# Side-chain replacements in a minibinder for a B box-type protein

The target is a B box-type domain-containing protein from Thermoprotei.

Target sequence: MAFKTRLCDICESRPAVLKCPSCGRWVCEEDFDYSKNLCVVCASTLCEICGLRPSIGYCRVCGRVGCEECLIQESTVSYVCRECAERLGLRLNSKRYRFRLK

Starting minibinder: NARQQEQIEAFLRFLLEFIVERNRARRAAKKGGKLPLPERAAERTFRAAMIYLKRRMKDKRLWRRFEEGMDSLDEEEAKAMLNRLYEALQ

A model of the two together, with the target as the first chain:
């Protein structure tokens, strides 16, 4: 039986116990990033690599979410971060597929 | 506002990558390949994107259609659906 009390807005399985100061969502302790003092949604809206711009994807190698400056587009739908591209010896063009949102 | 709009666009871009790559992996697994384990941060971010966008989606029938069909979308179908969601989030 599902409770009518507030469940975590991210996992929907555990009780919400913290409110994110940025977005106002109520989340469980596992979905709150204490180092950034933000829920994982807000923590992941900023690039994990630079912390300056919103994320637009994730590195298919290391899984870190990142912004358009920190991720190199590998194909229409996939990205690799600069660190992983260097480590693996990948030569990637800076082609950019722009998702059309109008 | 501009911050909210920027977040919507970022999450839709994220969903495009996640959905297309996951569907490709599922198709490869059905042909006898191994299904790769999802990256933990990417899976967590996917769930967050779905919650964030669902809360803001006024067109509930469109959202339900997206949720029910997203696991079968190829790249072009995913682009089309996500543009439909973008328009509905305006």
């Amino acid at each position: 039986m599902a409770f009518k009390t507030r469940l975590c807005d991210i996992c929907e399985s555990r009780p919400a116990v913290l409110k994110c100061p940025s977005c106002g969502r109520w989340v469980c302790e596992e979905d709150f990033d204490y180092s950034k003092n933000l829920c994982v949604v807000c923590a992941s809206t900023l690039c994990e690599i630079c912390g300056l711009r919103p994320s637009i994807g994730y590195c298919r190698v290391c899984g870190r979410v990142g912004c358009e400056e920190c991720l190199i587009q590998e194909s229409t739908v996939s990205y690799v971060c600069r660190e992983c591209a260097e480590r693996l010896g990948l030569r990637l063009n800076s082609k950019r597929y722009r998702f059309r949102l109008k | 506002n501009a911050r909210q709009q920027e977040q919507i666009e970022a999450f839709l871009r994220f969903l495009l990558e996640f959905i297309v790559e996951r569907n490709r992996a599922r198709r490869a697994a059905k042909k006898g390949g191994k299904l790769p384990l999802p990256e933990r941060a990417a899976e967590r971010t996917f769930r967050a994107a779905m919650i964030y966008l669902k809360r803001r989606m006024k067109d509930k029938r469109l959202w339900r259609r997206f949720e029910e069909g997203m696991d079968s979308l190829d790249e072009e179908e995913a682009k089309a659906m996500l543009n439909r969601l973008y328009e509905a989030l305006q």

Every structure and binding outcome described here comes from computation rather than experiment.

## Round 1: E6I and E75M

The predicted effect of E6I with E75M on binding is unfavorable. In the starting design, our baseline, binder Glu6 in helix 1 rests against target Pro54, and binder Glu75 in helix 4 against target Thr76 and Val77. The variant cannot be placed reliably on the target, so its contacts offer no explanation, and neither replacement is kept.

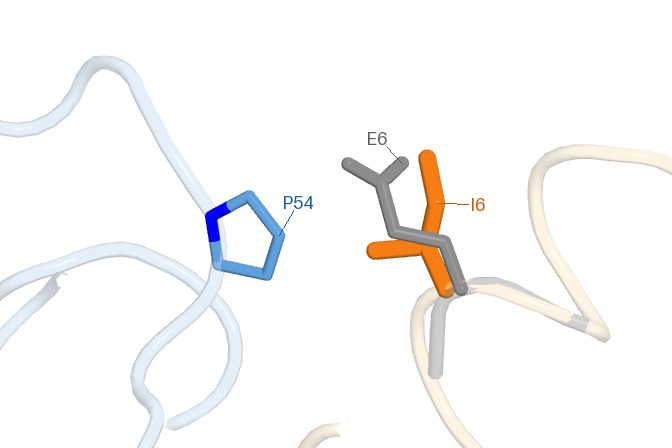
E6I near target Pro54, overlaid on the earlier design's pose, with the old side chain gray, the new one orange and the target blue. These views use one predicted model apiece and draw its polar contacts as dashes; the text counts only contacts that most of the models share.

## Round 2: R44F

The binder receives R44F, and the computed outcome is a steep decline in binding. Binder Arg44 in helix 2 has no consistent target partner, and the variant has no dependable bound position. Contacts therefore do not explain the cost of trading a flexible charged side chain for an aromatic ring. Arg44 stays.

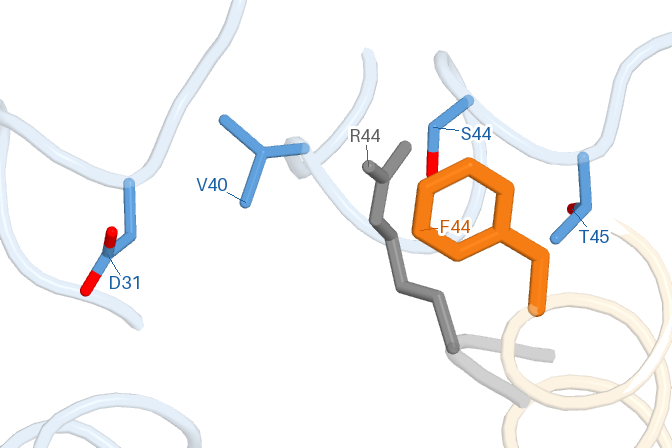
R44F with target Asp31, Val40, Ser44 and Thr45.

## Round 3: Y86L

Next to the baseline, the Y86L variant is predicted to bind about equally well. Binder Tyr86 in helix 4 lies against target Leu101 and Lys102, whereas the smaller leucine holds neither. Elsewhere, binder Glu9 leaves target Leu101 and binder Pro38 meets target Tyr58. The tyrosine's contacts seem dispensable or compensated, and the baseline is unchanged.

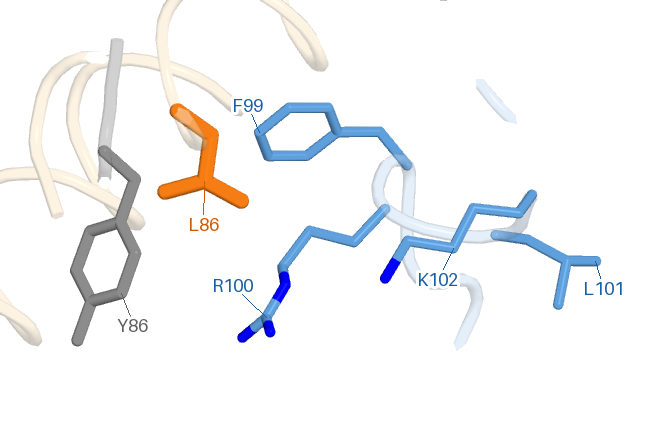
Y86L beside target Phe99, Arg100, Leu101 and Lys102.

## Round 4: F14W and L16Y

Modelled binding deteriorates sharply after F14W and L16Y. In helix 1, binder Phe14 sits against target Gly57, Tyr58 and Val65, and binder Leu16 against target Val77 and Phe99. Both replacements add bulk, which may crowd these largely nonpolar patches, but the variant's placement is too uncertain to show this. Neither can be blamed alone, and both are dropped.

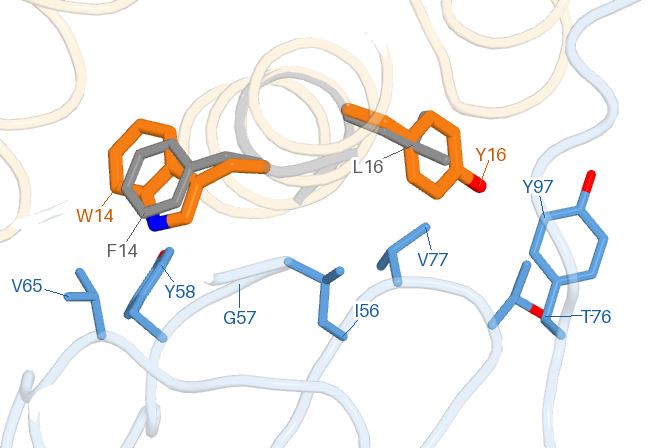
F14W and L16Y, overlaid on the earlier design's pose, with target residues including Gly57, Tyr58, Val65 and Val77.

## Round 5: E17Q

E17Q, when placed in the baseline, shifts predicted binding strongly for the better. Binder Glu17 in helix 1 hydrogen-bonds to the backbone of target Tyr58 and nestles among target Tyr58, Val77, Ser78 and Tyr79. Glutamine keeps all of this except the Ser78 contact. Target Tyr58 also gains a hydrogen bond from binder Glu21 and a contact with binder Pro38.

A likely reason is that a neutral amide costs less to bury than a carboxylate and can donate hydrogen bonds as well as accept them. E17Q joins the baseline.

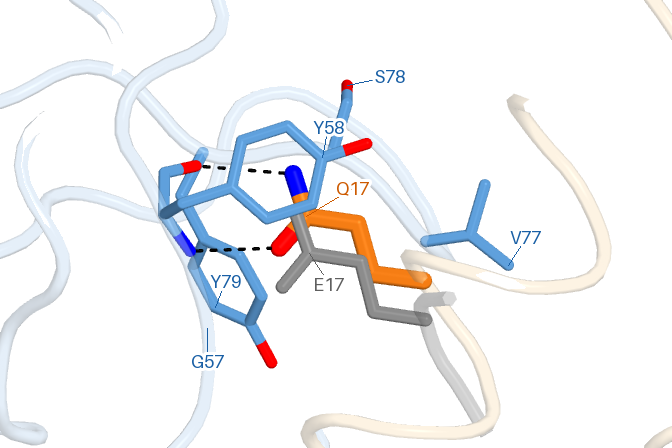
E17Q among target Gly57, Tyr58, Val77, Ser78 and Tyr79.

## Round 6: Q17V and A48L

The computed effect of Q17V with A48L on binding is strongly unfavorable. Binder Val17 still touches target Tyr58, Val77 and Tyr79, but its side chain cannot hydrogen-bond, and binder Glu21 also loses its bond to Tyr58. In helix 2, binder Leu48 meets target Val41, as alanine does. The lost hydrogen bonds are a plausible cause, though the larger leucine may contribute. The baseline keeps Gln17 and Ala48.

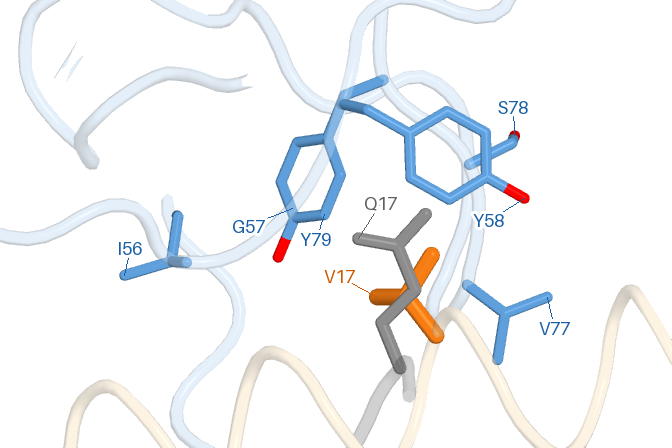
Q17V with target residues including Tyr58, Val77 and Tyr79.

## Round 7: R55K

The binder receives R55K, and the predicted outcome is essentially no change in binding. At this helix 2 position, arginine and lysine both put a positive charge near target Arg25, so any repulsion presumably persists. The baseline retains Arg55.

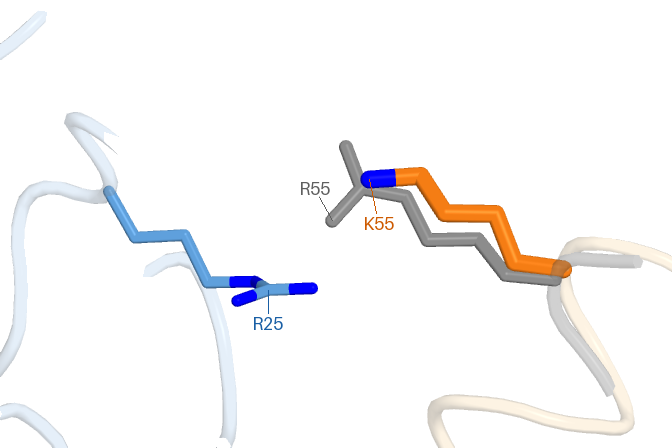
R55K near target Arg25.

## Round 8: E87L

Compared with the baseline, the E87L variant is expected to bind about as well. Binder Glu87 in helix 4 only grazes target Lys102, while leucine makes fuller contact. That lysine ends the target chain and may be too mobile to reward extra packing. The replacement is not adopted.

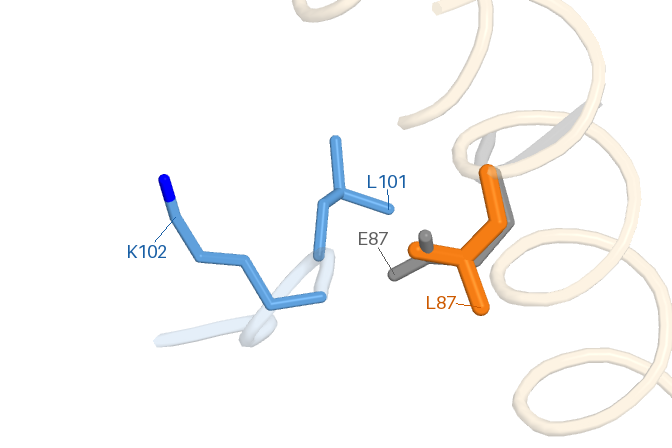
E87L beside target Leu101 and Lys102.

## Round 9: L16M

Predicted binding remains comparable after L16M. Methionine in binder helix 1 touches the same target residues as leucine, Val77 and Phe99. This patch appears to accept either medium-sized hydrophobic side chain, and Leu16 stays in the baseline.

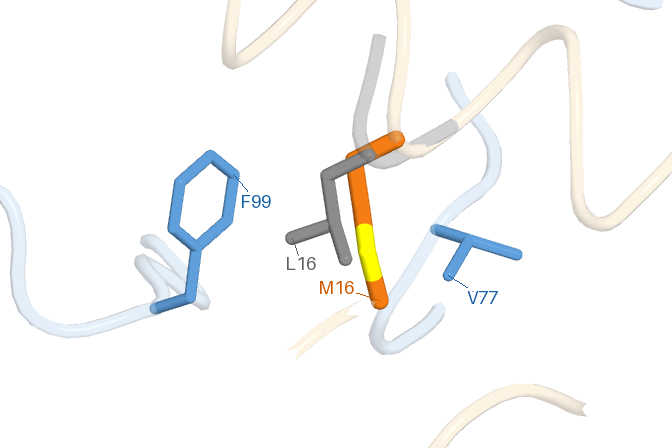
L16M with target Val77 and Phe99.

## Round 10: A10G and F18H

Placed together in the baseline, A10G and F18H shift modelled binding far in the unfavorable direction. Binder Ala10 in helix 1 brushes target Pro54, Ser55 and Ile56, and glycine reaches only the last two. Two turns along, binder His18 contacts target Tyr58, as phenylalanine does, but binder Pro38 loses that tyrosine.

Glycine may destabilize the helix, and histidine offers a less hydrophobic surface. This round cannot separate the two effects, and neither replacement is kept.

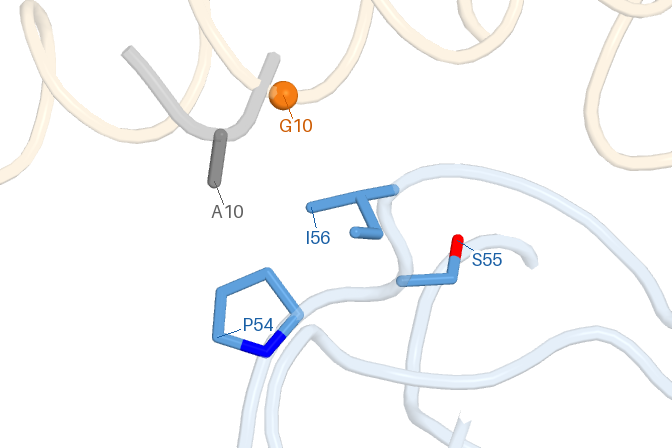
A10G next to target Pro54, Ser55 and Ile56.

## Round 11: N83I

For this binder, N83I is predicted to be roughly binding-neutral. Asparagine and isoleucine at this helix 4 position both lie against target Phe99 and Leu101. Among other shifts, binder Lys79 gains contact with target Thr76, while binder Arg47 loses a salt bridge to target Asp31. Added hydrophobicity brings no evident net benefit, so Asn83 remains.

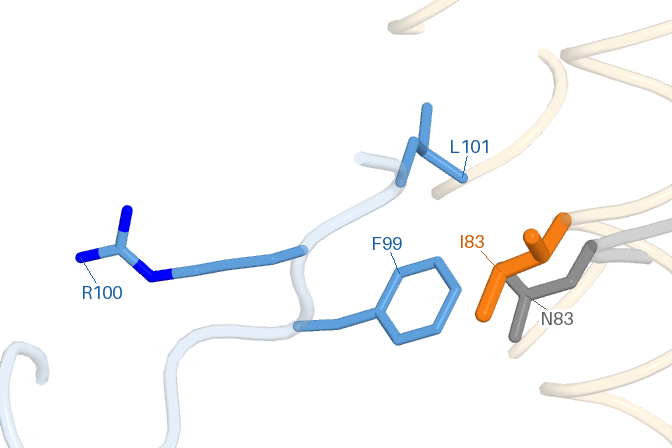
N83I with target Phe99, Arg100 and Leu101.

## Round 12: K79E

The computed effect of K79E on binding is close to null. Binder Lys79 in helix 4 skims target Thr76 and Phe99, whereas glutamate touches and hydrogen-bonds to target Tyr97. Meanwhile, binder Asn83 loses contact with target Leu101. The changes may cancel, or the new bond may merely replace one to water. The baseline keeps Lys79.

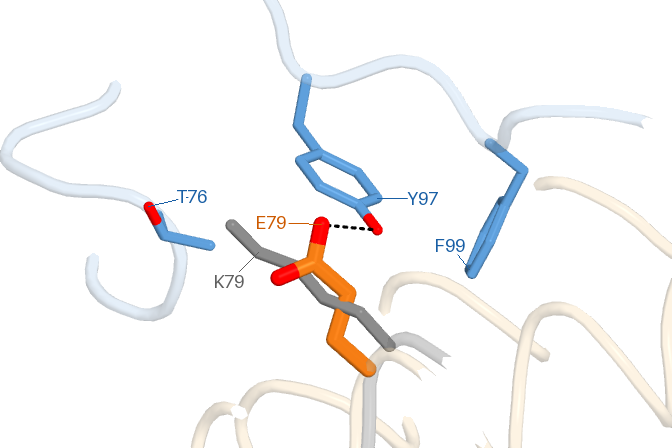
K79E near target Thr76, Tyr97 and Phe99.

## Round 13: F11H

The binder receives F11H, and the outcome is a predicted improvement in binding. Either ring at this helix 1 position rests on target Thr45. With histidine, binder Ala10, Phe14 and Glu21 settle against target Pro54, Ser55 and Tyr58, respectively, although some contacts disappear, including that of binder Gln7 with target Thr45.

The smaller, more polar ring may suit the threonine and let the helix seat more closely. F11H is carried forward alongside E17Q.

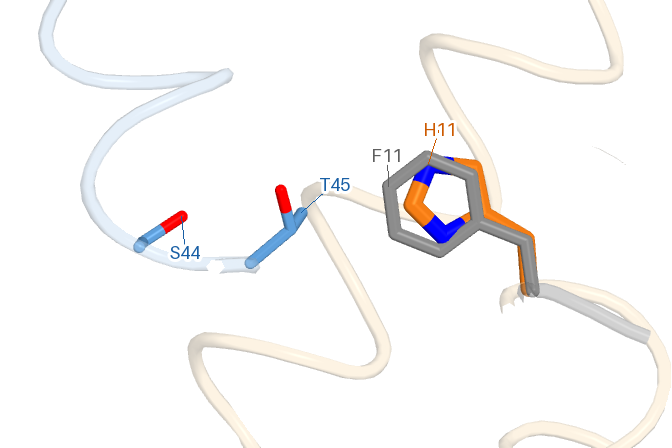
F11H beside target Ser44 and Thr45.

## Round 14: A10L

Next to the baseline, the A10L variant is predicted to bind far worse. Binder Ala10 touches target Pro54, while leucine reaches target Thr45, Ser55 and Ile56. Its neighbors in helix 1, Glu6, His11 and Arg13, lose their respective contacts with target Pro54, Thr45 and Ile56.

Leucine probably acts as a wedge, gaining contacts of its own at the expense of the surrounding helix. The baseline keeps Ala10.

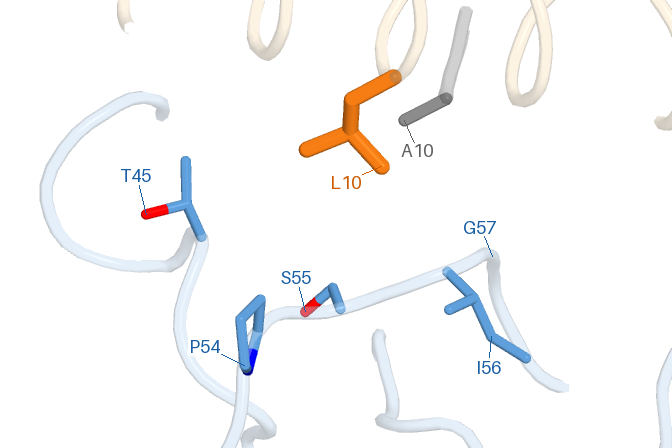
A10L among target Thr45, Pro54, Ser55, Ile56 and Gly57.

## Round 15: F14V and A41L

Computed binding deteriorates greatly after F14V and A41L. Binder Phe14 spans target Ser55, Ile56, Gly57, Tyr58 and Val65, and shares a backbone hydrogen bond with Ile56. Valine maintains none of these. In helix 2, binder Ala41 lightly touches target Glu48 and Val65, and leucine presses more fully on Val65.

The binder shifts position, and its Glu6, Ala10 and His11 lose contacts too. Removing the aromatic anchor is a likely cause, but Leu41 could also displace the binder. Both replacements are dropped.

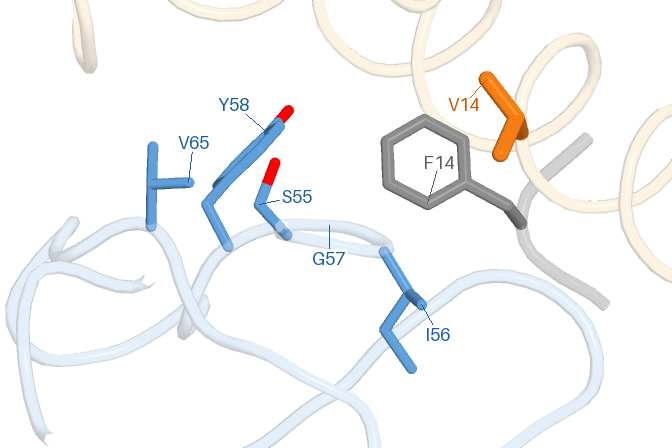
F14V with target Ser55, Ile56, Gly57, Tyr58 and Val65.

## Round 16: E21Q and Y52W

For this binder, E21Q with Y52W is predicted to help binding. Binder Glu21 in helix 1 touches and hydrogen-bonds to target Tyr58, whereas glutamine bonds to the backbone of target Val77. In helix 2, binder Tyr52 has no lasting partner, and tryptophan just reaches target Cys23 and Cys42.

Nearby, binder Ile51 and Arg55 gain contacts with target Val41 and Arg25, respectively, and binder Leu12 moves from target Leu101 to Phe99. The benefit could come from the new backbone bond, a closer fit of helix 2, or both. The pair enters the baseline.

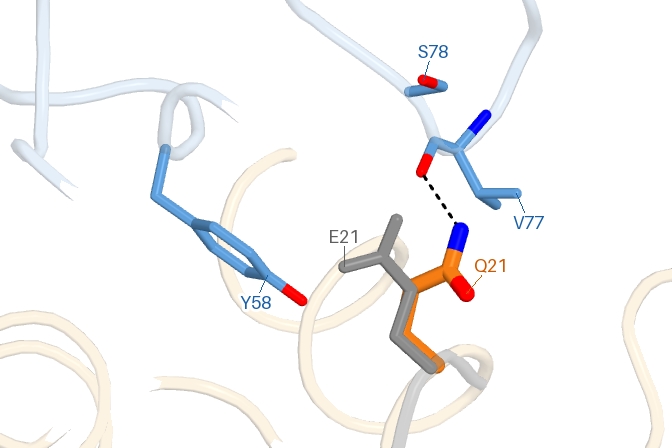
E21Q near target Tyr58, Val77 and Ser78.

## The resulting design

The best design overall carries F11H, E17Q, E21Q and Y52W. It is predicted to bind far better than the start, with a confidently modelled interface.

Final sequence: NARQQEQIEAHLRFLLQFIVQRNRARRAAKKGGKLPLPERAAERTFRAAMIWLKRRMKDKRLWRRFEEGMDSLDEEEAKAMLNRLYEALQ

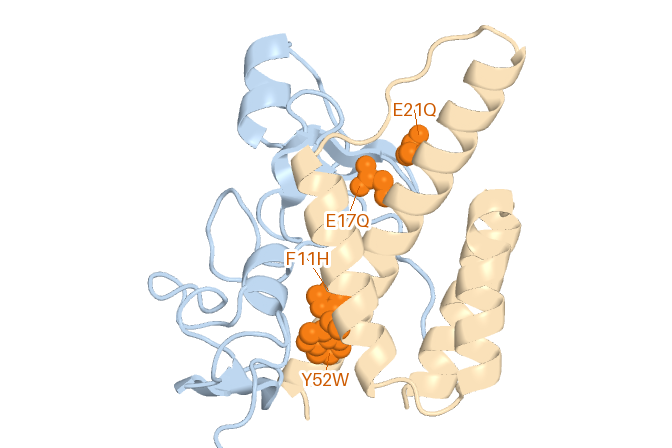
The whole final complex, with the target pale blue, the binder pale orange and side chains that differ from the start as orange spheres.

## What this target wants from a binder

The predictions favor an interface built around binder helix 1. Phe14 covers the target's Ser55 to Tyr58 stretch and Val65, while position 17 does best with a neutral amide that bonds to the backbone of target Tyr58. Binder position 10 suits a small alanine beside target Pro54, and position 11 prefers histidine to phenylalanine against target Thr45. Position 16 takes leucine or methionine against target Val77 and Phe99. Binder Gln21 and Trp52 are favored as a pair, while single replacements at 79, 83, 86 and 87 in helix 4 make little difference.

The predictions argue against glutamate at binder position 17, leucine at 10 and phenylalanine at 44. They also disfavor E6I with E75M, F14W with L16Y, Q17V with A48L, A10G with F18H, and F14V with A41L, although each replacement's share within these pairs remains unresolved.